# Antibody Fv design against a YdhG-like domain-containing protein

Target, a YdhG-like domain-containing protein: MSSTFLTVDEYIDSLSGKAKANATIVRKIIKESAPDAEEGIFYNMPGYKLNGPLVYFASYEKHIGFYPTPSGIETFKRELAIYKSAKGSVQFPLSKPMPLKLISKIVKFRVKDNLRLRVSPS

Starting Fv: VH: EVQLVQSGGDLVQPGGSLRLSCAVSGFTFSEYAMTWVRQAPGRGLEWVSLILYFGKTSYADSVKGRFTISRDNSKNTLYLQMNSLRVEDTAVYYCARIDESSPNQAAMDYWGQGTLVTVSS VL: DIQMTQSPSALSASVGDRVTITCQASQDIRTRLNWYQQKPGKAPKLLIYDASKLQTGVPSRFSGGGSGTDFTFTISSLQPEDIATYYCHQTGSMSWTFGQGTKVELK

A model of the two together, with the target as the first chain:
Amino acid sequence: MSSTFLTVDEYIDSLSGKAKANATIVRKIIKESAPDAEEGIFYNMPGYKLNGPLVYFASYEKHIGFYPTPSGIETFKRELAIYKSAKGSVQFPLSKPMPLKLISKIVKFRVKDNLRLRVSPS
Amino acid sequence: EVQLVQSGGDLVQPGGSLRLSCAVSGFTFSEYAMTWVRQAPGRGLEWVSLILYFGKTSYADSVKGRFTISRDNSKNTLYLQMNSLRVEDTAVYYCARIDESSPNQAAMDYWGQGTLVTVSS
Amino acid sequence: DIQMTQSPSALSASVGDRVTITCQASQDIRTRLNWYQQKPGKAPKLLIYDASKLQTGVPSRFSGGGSGTDFTFTISSLQPEDIATYYCHQTGSMSWTFGQGTKVELK
Repeated sequence: MSSTFLTVDEYIDSLSGKAKANATIVRKIIKESAPDAEEGIFYNMPGYKLNGPLVYFASYEKHIGFYPTPSGIETFKRELAIYKSAKGSVQFPLSKPMPLKLISKIVKFRVKDNLRLRVSPS
Repeated sequence: EVQLVQSGGDLVQPGGSLRLSCAVSGFTFSEYAMTWVRQAPGRGLEWVSLILYFGKTSYADSVKGRFTISRDNSKNTLYLQMNSLRVEDTAVYYCARIDESSPNQAAMDYWGQGTLVTVSS
Repeated sequence: DIQMTQSPSALSASVGDRVTITCQASQDIRTRLNWYQQKPGKAPKLLIYDASKLQTGVPSRFSGGGSGTDFTFTISSLQPEDIATYYCHQTGSMSWTFGQGTKVELK
């Protein structure tokens, strides 16, 4: 399998087992929560743009890395407290079910945040 | 009027430390990934480090464990903390913005003017 | 790391000549390759991204091609202002590398 991906389909196809299943579900929830976002590969990982950067994710050995930007992490800090996180990232262990409702909430917040901040350039 | 204004270059001894800064204007800094590239005198370009807008980083093997890339979005400033400096780190250091407007694109479209770091005993 | 082998390391050509530079990646990087121009004492300038796409404001005499592991950069008709060193740059992973560079001089 290629280590360089052109599409999110290729990225998902390169995965197996729990990683593939969870990445597939995370992709689906992001697309449903942000239907107008442009999906693509950025920095060799799945990413989404809607009036600027929206969210990214990547599959690692034991977790899905989710990157909703610092505003997404801070706004949902309490709900994310049970997960390992940093300023702009959170880890969802493959050993646990993906928190699909929380992911949807974060993505929808990011859509609203991007559209509000992008009213118009002066 | 994208501008990348670099500072922090100096002459230092081996084993010393230095922090480079790259102050940016003319674009929404928090939405762009940034990178450092260096060039030893008379030599080619060498990529040093990369930081995404959400904090994920990557480093060339030659600097891992010694250099730390960071950013302060509230100050529109990119940093490179260089520790345990070696003579081989002598170079002009450039900061650059990464253009990611299209899928599969990651290209350095605006560059700072460069700053010289000299490591000699 | 993905290694980039660029050739030739230097060339001399006359104004109006077609110049071709090649770059080979140690593994498949699809089209994740950029070309930069650098003049002495100056920062590099982006010419070509995604293997073949021309950056805004770059003259059409510059072109790029290839995919996978083999890439070419062409100046269709060399001009005096094109005297510079040219670098390929891969972004196939998050660990980036440049080719060694090709110095283009006037004959």

The site took in the target's N-terminal stretch around Thr4 and Leu6, the nearby helix residue Glu10, a loop carrying Tyr43, and a strand surface formed by Met45, Tyr56 and Tyr67, with Lys49, Pro53 and Arg118 close by. All structures and outcomes here are predictions, with no experimental affinity data behind them.

Antibody residues are marked VH or VL, and all others are the target's. Numbering is sequential along each chain. Each step edited the baseline, the best design up to that point, and was compared with it.

Step 1. VH tyrosine 53 to phenylalanine, with VL glycine 92 to phenylalanine, reduced predicted binding. In CDR-H2, the new ring kept the target's Pro53 and Tyr56 but lost Thr69. In CDR-L3, VL Phe92 packed on Thr4 in place of glycine's backbone hydrogen bond, and VL Asp28, Arg30 and Arg32 all lost Thr4. The added bulk may have dislodged that stretch, though neither edit was tested alone.

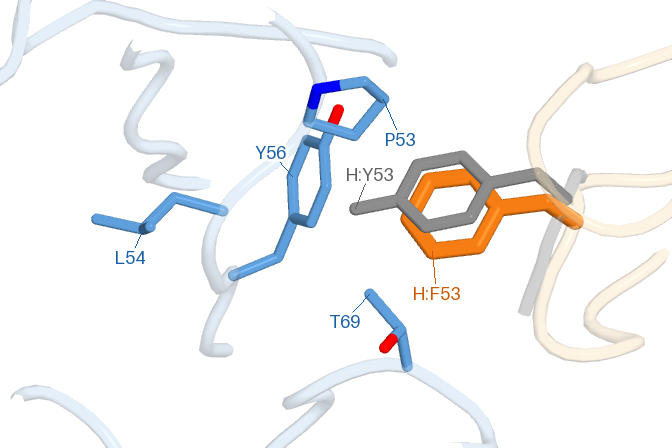
VH tyrosine 53 to phenylalanine near the target's Pro53, Tyr56 and Thr69, with old side chains gray, new ones orange and target residues blue. Throughout, dashed lines are the polar contacts of just the one model drawn; the discussion ignores those that don't recur across predictions.

Step 2. With VH asparagine 104 to valine, predicted affinity was much lower. This CDR-H3 asparagine had packed on the target's Leu6, hydrogen-bonded to its backbone and paired backbone to backbone with Ile41. The variant could not be placed reliably. Valine has no polar side-chain group, and its branching may also have strained the loop.

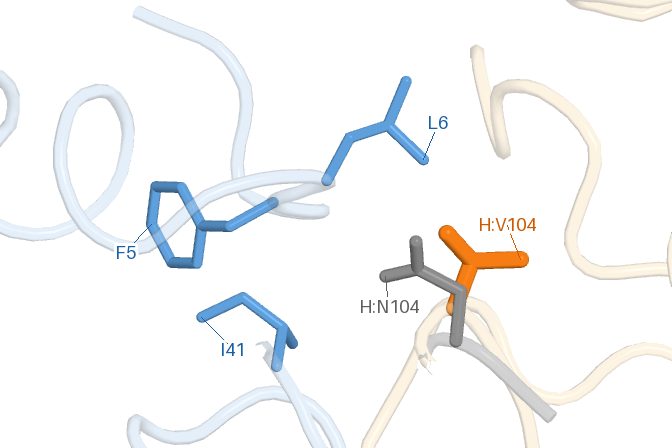
VH asparagine 104 to valine, overlaid on the earlier pose beside the target's Phe5, Leu6 and Ile41.

Step 3. VL aspartate 28 to asparagine and VL glycine 92 to tyrosine together gave weaker predicted binding. VL Tyr92 kept the backbone hydrogen bond to the target's Thr4 and added packing, but VL Asn28 in CDR-L1 lost its own bond to Thr4. The Fv shifted: VH Tyr53 reached the Tyr67 backbone, while CDR-H2 packing on Pro53, Tyr56 and Met45 thinned. Either edit could have been responsible.

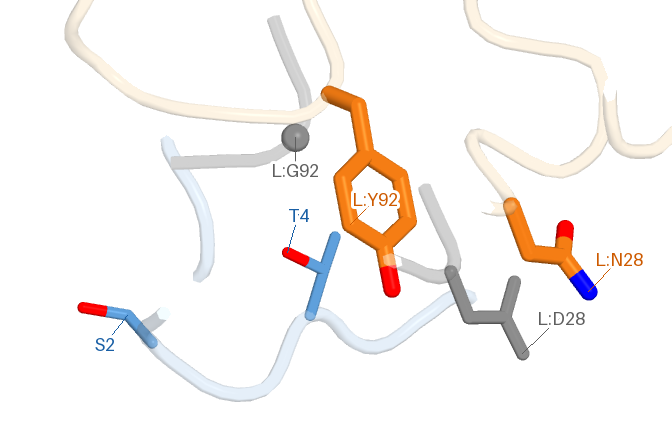
VL glycine 92 to tyrosine and VL aspartate 28 to asparagine near the target's Ser2 and Thr4.

Step 4. VH asparagine 104 to aspartate was predicted to bind far worse, with no dependable pose to replace the contacts at the target's Leu6 and Ile41. Aspartate has nearly the shape of asparagine but is charged and lacks its hydrogen-bond donor. Taken with valine, this suggests that the position needed a neutral amide.

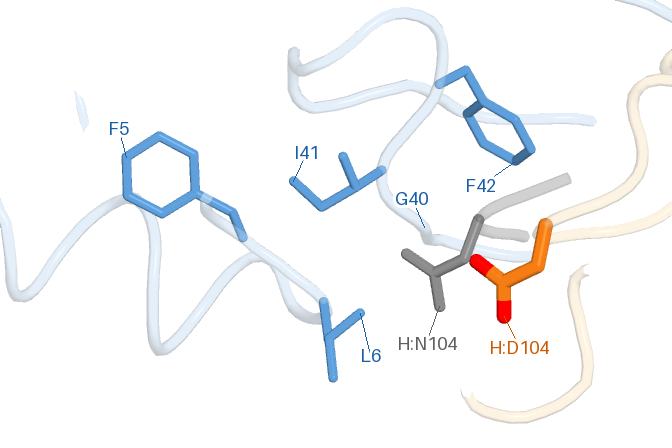
VH asparagine 104 to aspartate near the target's Leu6, Ile41 and Phe42.

Step 5. After VH alanine 33 to phenylalanine, predicted binding was greatly reduced. The CDR-H1 alanine had rested against the target's Tyr43, and the ring reached both Tyr43 and Tyr56. However, the Fv moved, gaining contacts at Tyr67 and Pro70 while VH Glu31 and Tyr53 left Pro53 and VH Lys56 lost its hydrogen bond to Tyr60. The space probably suited only a small side chain.

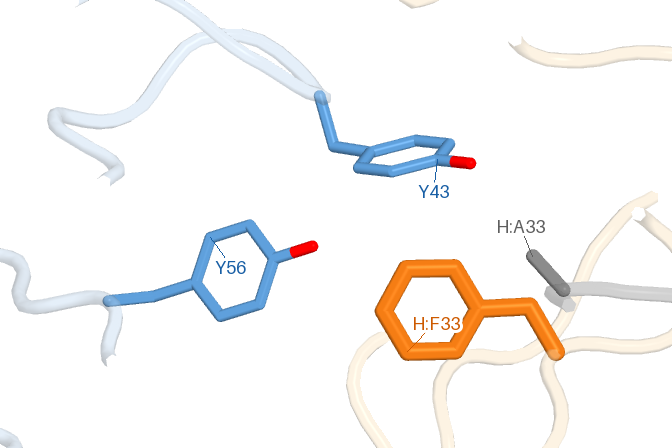
VH alanine 33 to phenylalanine beside the target's Tyr43 and Tyr56.

Step 6. VH glutamate 31 to leucine, combined with VH phenylalanine 54 to aspartate, scored far below the baseline in predicted binding. The glutamate had packed on the target's Pro53 and formed a salt bridge with Arg118, and the phenylalanine had covered Met45, Tyr56 and Tyr67. No convincing complex emerged. A carboxylate on that hydrophobic patch is a plausible cause, but the two edits were not separated.

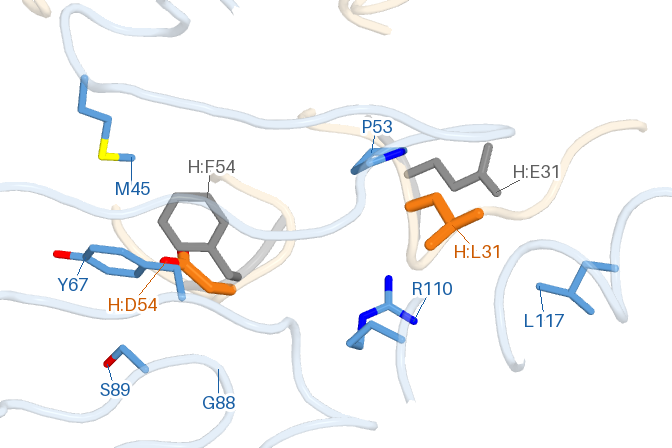
VH phenylalanine 54 to aspartate and VH glutamate 31 to leucine near the target's Met45, Pro53 and Tyr67.

Step 7. VH tyrosine 53 to leucine lowered predicted affinity. Leucine kept the target's Tyr56 and touched Tyr43, but gave up Pro53 and Thr69. VH Lys56 also lost Met45 and Tyr60, and VL Asp28 lost Thr4. The shorter side chain seemed unable to span the surface that the tyrosine ring had covered.

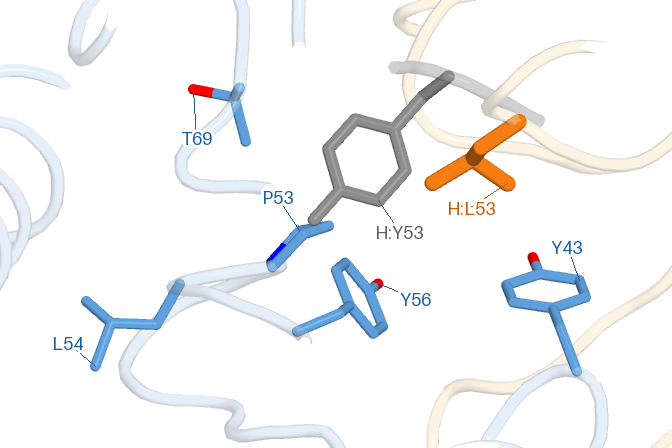
VH tyrosine 53 to leucine among the target's Tyr43, Pro53, Tyr56 and Thr69.

Step 8. VH glutamine 105 to lysine and VH alanine 106 to glutamine improved predicted binding, and both entered the baseline. In CDR-H3, the alanine had only grazed the target's Tyr43, whereas VH Gln106 packed on it and hydrogen-bonded to its backbone. VH position 105 had no lasting contact before or after, and VH Pro103 lost Gly40 and Phe42. The added hold on Tyr43 is the likelier explanation, although it was not isolated.

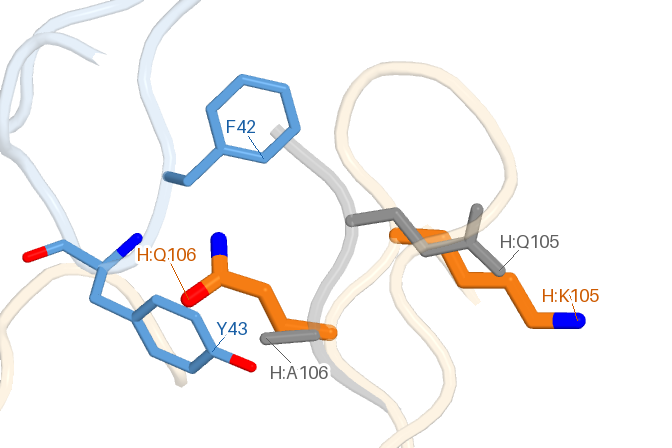
VH alanine 106 to glutamine and VH glutamine 105 to lysine near the target's Phe42 and Tyr43.

Step 9. For VL arginine 30 to leucine, predicted binding was weaker. Leucine preserved this CDR-L1 position's packing on the target's Thr4 and Leu6, but could not replace the salt bridge to Glu10. Packing alone was apparently not enough at a spot that offered both an acidic side chain and backbone groups to a polar partner.

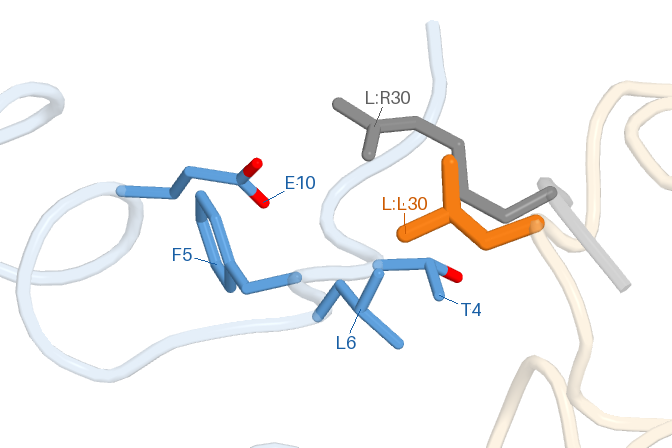
VL arginine 30 to leucine near the target's Thr4, Leu6 and Glu10.

Step 10. VH tyrosine 53 to lysine left predicted affinity far lower. In this baseline, the tyrosine packed on the target's Pro53 and Tyr56 and hydrogen-bonded to Tyr56. The lysine variant had no reliable placement. As with leucine, the flat ring was missing, and a positive charge near the target's Lys49 and Arg118 may have added to the cost.

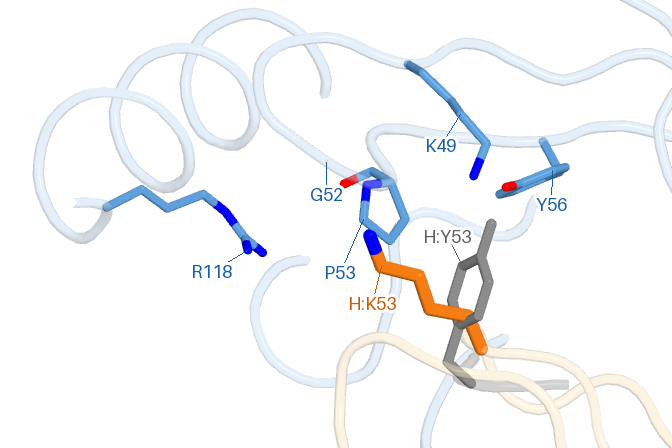
VH tyrosine 53 to lysine, overlaid on the earlier pose near the target's Lys49, Pro53, Tyr56 and Arg118.

Step 11. VL arginine 32 to glutamate sharply reduced predicted binding and left the pose uncertain. The CDR-L1 arginine had hydrogen-bonded to the backbone of the target's Phe5. Glutamate is shorter, oppositely charged and unable to donate a hydrogen bond to a carbonyl, so it probably could not hold this stretch.

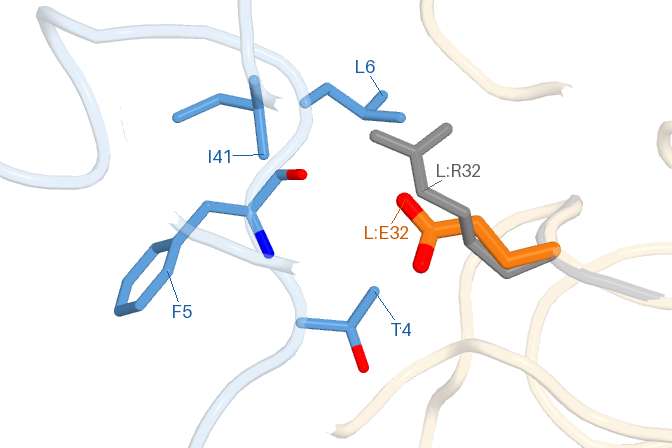
VL arginine 32 to glutamate, overlaid on the earlier pose beside the target's Thr4, Phe5 and Leu6.

Step 12. VL serine 93 to arginine left predicted binding essentially unchanged and was not kept. The CDR-L3 serine had no regular partner, while arginine hydrogen-bonded to the target's Thr4 and packed on Leu6. The Fv also shifted, adding VH contacts with Tyr43, Tyr67 and Pro70 but losing others with Pro53 and Tyr60. Gains and losses may have cancelled.

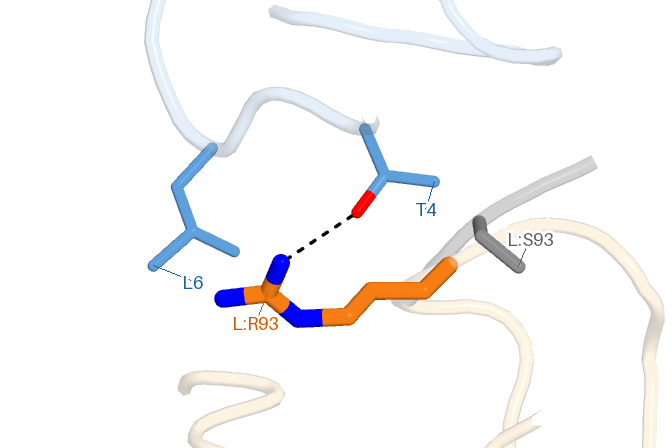
VL serine 93 to arginine near the target's Thr4 and Leu6, with the old binder overlaid on the new pose.

Step 13. With VH serine 102 to glycine, predicted affinity was higher, and this became the baseline. Neither residue made a lasting target contact, and the only gain was VH Ala33 settling against the target's Tyr43 again. The contacts explain little here. Glycine may have let CDR-H3 adopt a less strained conformation.

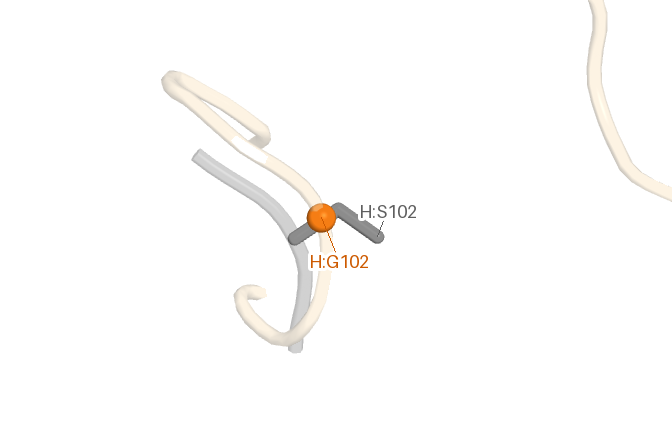
VH serine 102 to glycine, with no target residue close enough to be drawn.

Step 14. VL glycine 92 to proline was predicted to bind worse. Proline packed on the target's Leu6 but lost the backbone hydrogen bond to Thr4. As the Fv shifted, it made new contacts with Tyr43, Tyr67 and Pro53, while VH Glu31 left Pro53 and Arg118 and VH Ala33 left Tyr43. All three replacements at VL position 92 appeared in weaker predicted binders, suggesting a need for glycine's size or flexibility, though only proline was tested alone.

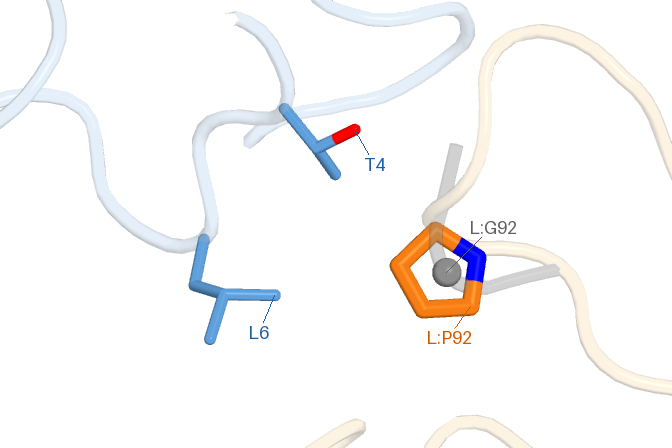
VL glycine 92 to proline near the target's Thr4 and Leu6, with the old binder overlaid on the new pose.

Step 15. VH leucine 52 to glycine made predicted binding much weaker, and no trustworthy pose was found. The CDR-H2 leucine had packed on the target's Tyr43. Removing it probably opened a gap beside that ring and may have loosened the loop carrying VH Tyr53 and Phe54.

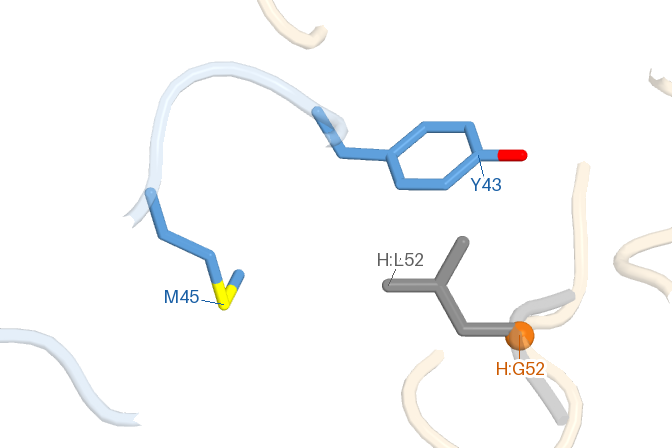
VH leucine 52 to glycine, overlaid on the earlier pose near the target's Tyr43 and Met45.

Step 16. VL arginine 30 to lysine gave stronger predicted binding and was carried forward. Lysine kept the packing on the target's Thr4 and Leu6 and exchanged the Glu10 salt bridge for a hydrogen bond to the Thr4 backbone. VL Arg32 gained Leu6, and VH Lys56 gained Tyr67. The salt bridge was therefore dispensable, and what leucine had lacked in step 9 was more likely a charged, hydrogen-bonding tip.

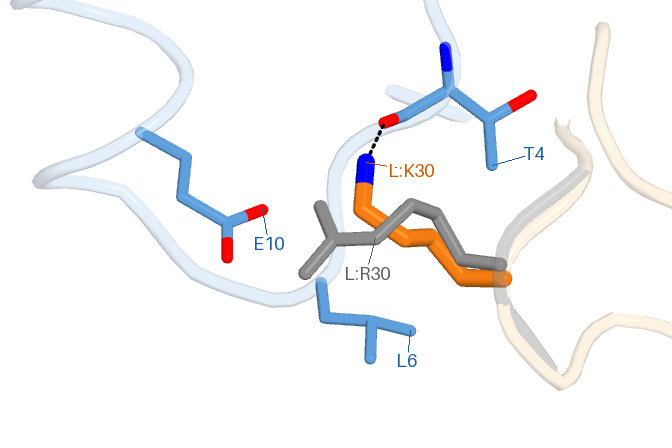
VL arginine 30 to lysine near the target's Thr4, Leu6 and Glu10.

Step 17. After VH glutamate 31 to tyrosine, predicted affinity stayed about level, and the baseline was retained. Tyrosine lost the salt bridge to the target's Arg118 but packed on Gly52 and Val119 as well as Pro53. Broader packing apparently made up for the charge pair. This tolerance also casts suspicion, without proof, on the VH position 54 edit in step 6.

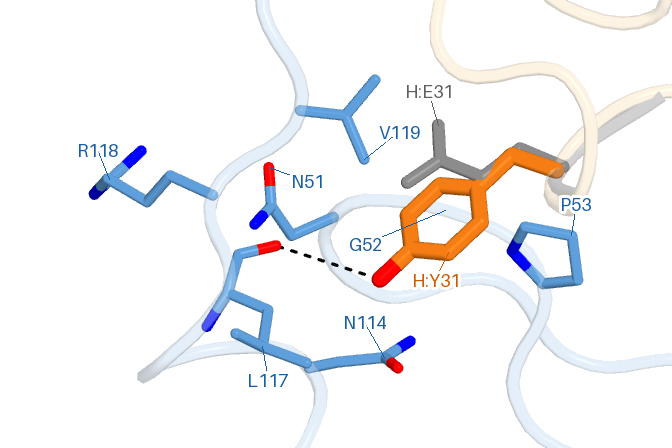
VH glutamate 31 to tyrosine near the target's Gly52, Pro53, Arg118 and Val119.

The best design was that of step 16, carrying VH Gly102, Lys105 and Gln106 and VL Lys30. It was predicted to bind far better than the starting Fv, with a confidently modelled interface.

Final Fv: VH: EVQLVQSGGDLVQPGGSLRLSCAVSGFTFSEYAMTWVRQAPGRGLEWVSLILYFGKTSYADSVKGRFTISRDNSKNTLYLQMNSLRVEDTAVYYCARIDESGPNKQAMDYWGQGTLVTVSS VL: DIQMTQSPSALSASVGDRVTITCQASQDIKTRLNWYQQKPGKAPKLLIYDASKLQTGVPSRFSGGGSGTDFTFTISSLQPEDIATYYCHQTGSMSWTFGQGTKVELK

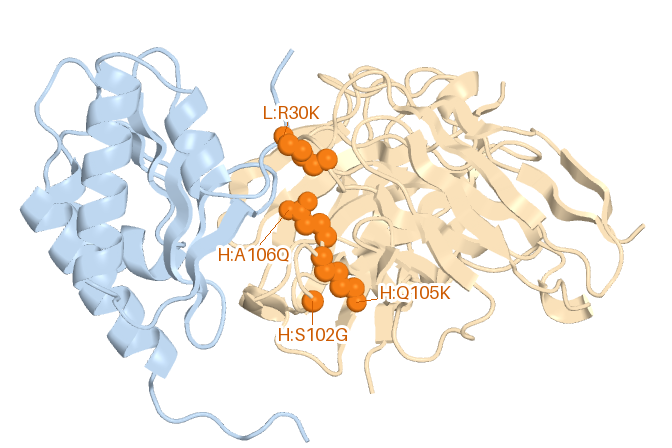
The final complex, with the target pale blue, the Fv pale orange and side chains that differ from the start as orange spheres.

Against this target, the predictions favor a close enclosure of Tyr43: a small residue at VH 33, aliphatic side chains at VH 52 and 98, and VL Met94 and Trp96 alongside. VH Glu100 and Gln106 add hydrogen bonds there, and the glutamate also pairs with the target's Lys49. On the neighboring surface, they favor aromatic rings, with VH Tyr53 on Pro53 and Tyr56 and VH Phe54 on Met45, Tyr56 and Tyr67, flanked by VH Lys56 bonding to Tyr60.

At the target's N-terminal stretch, the predictions favor long, positive side chains at VL 30 and 32 that both pack and hydrogen-bond to the backbone, with VL Asp28 and Gly92 bonding to Thr4. In CDR-H3 they favor glycine at VH 102 and asparagine at VH 104, although that asparagine was no longer among the final contacts. VH 31 and VL 93 each tolerated a larger residue, and the salt bridges to Glu10 and Arg118 could be traded for other contacts. The changes to avoid are bulk at VH 33, replacing VL Gly92, removing the VH Leu52 side chain or the VH Tyr53 ring, and acidic residues at VL 32, VH 104 and probably VH 54.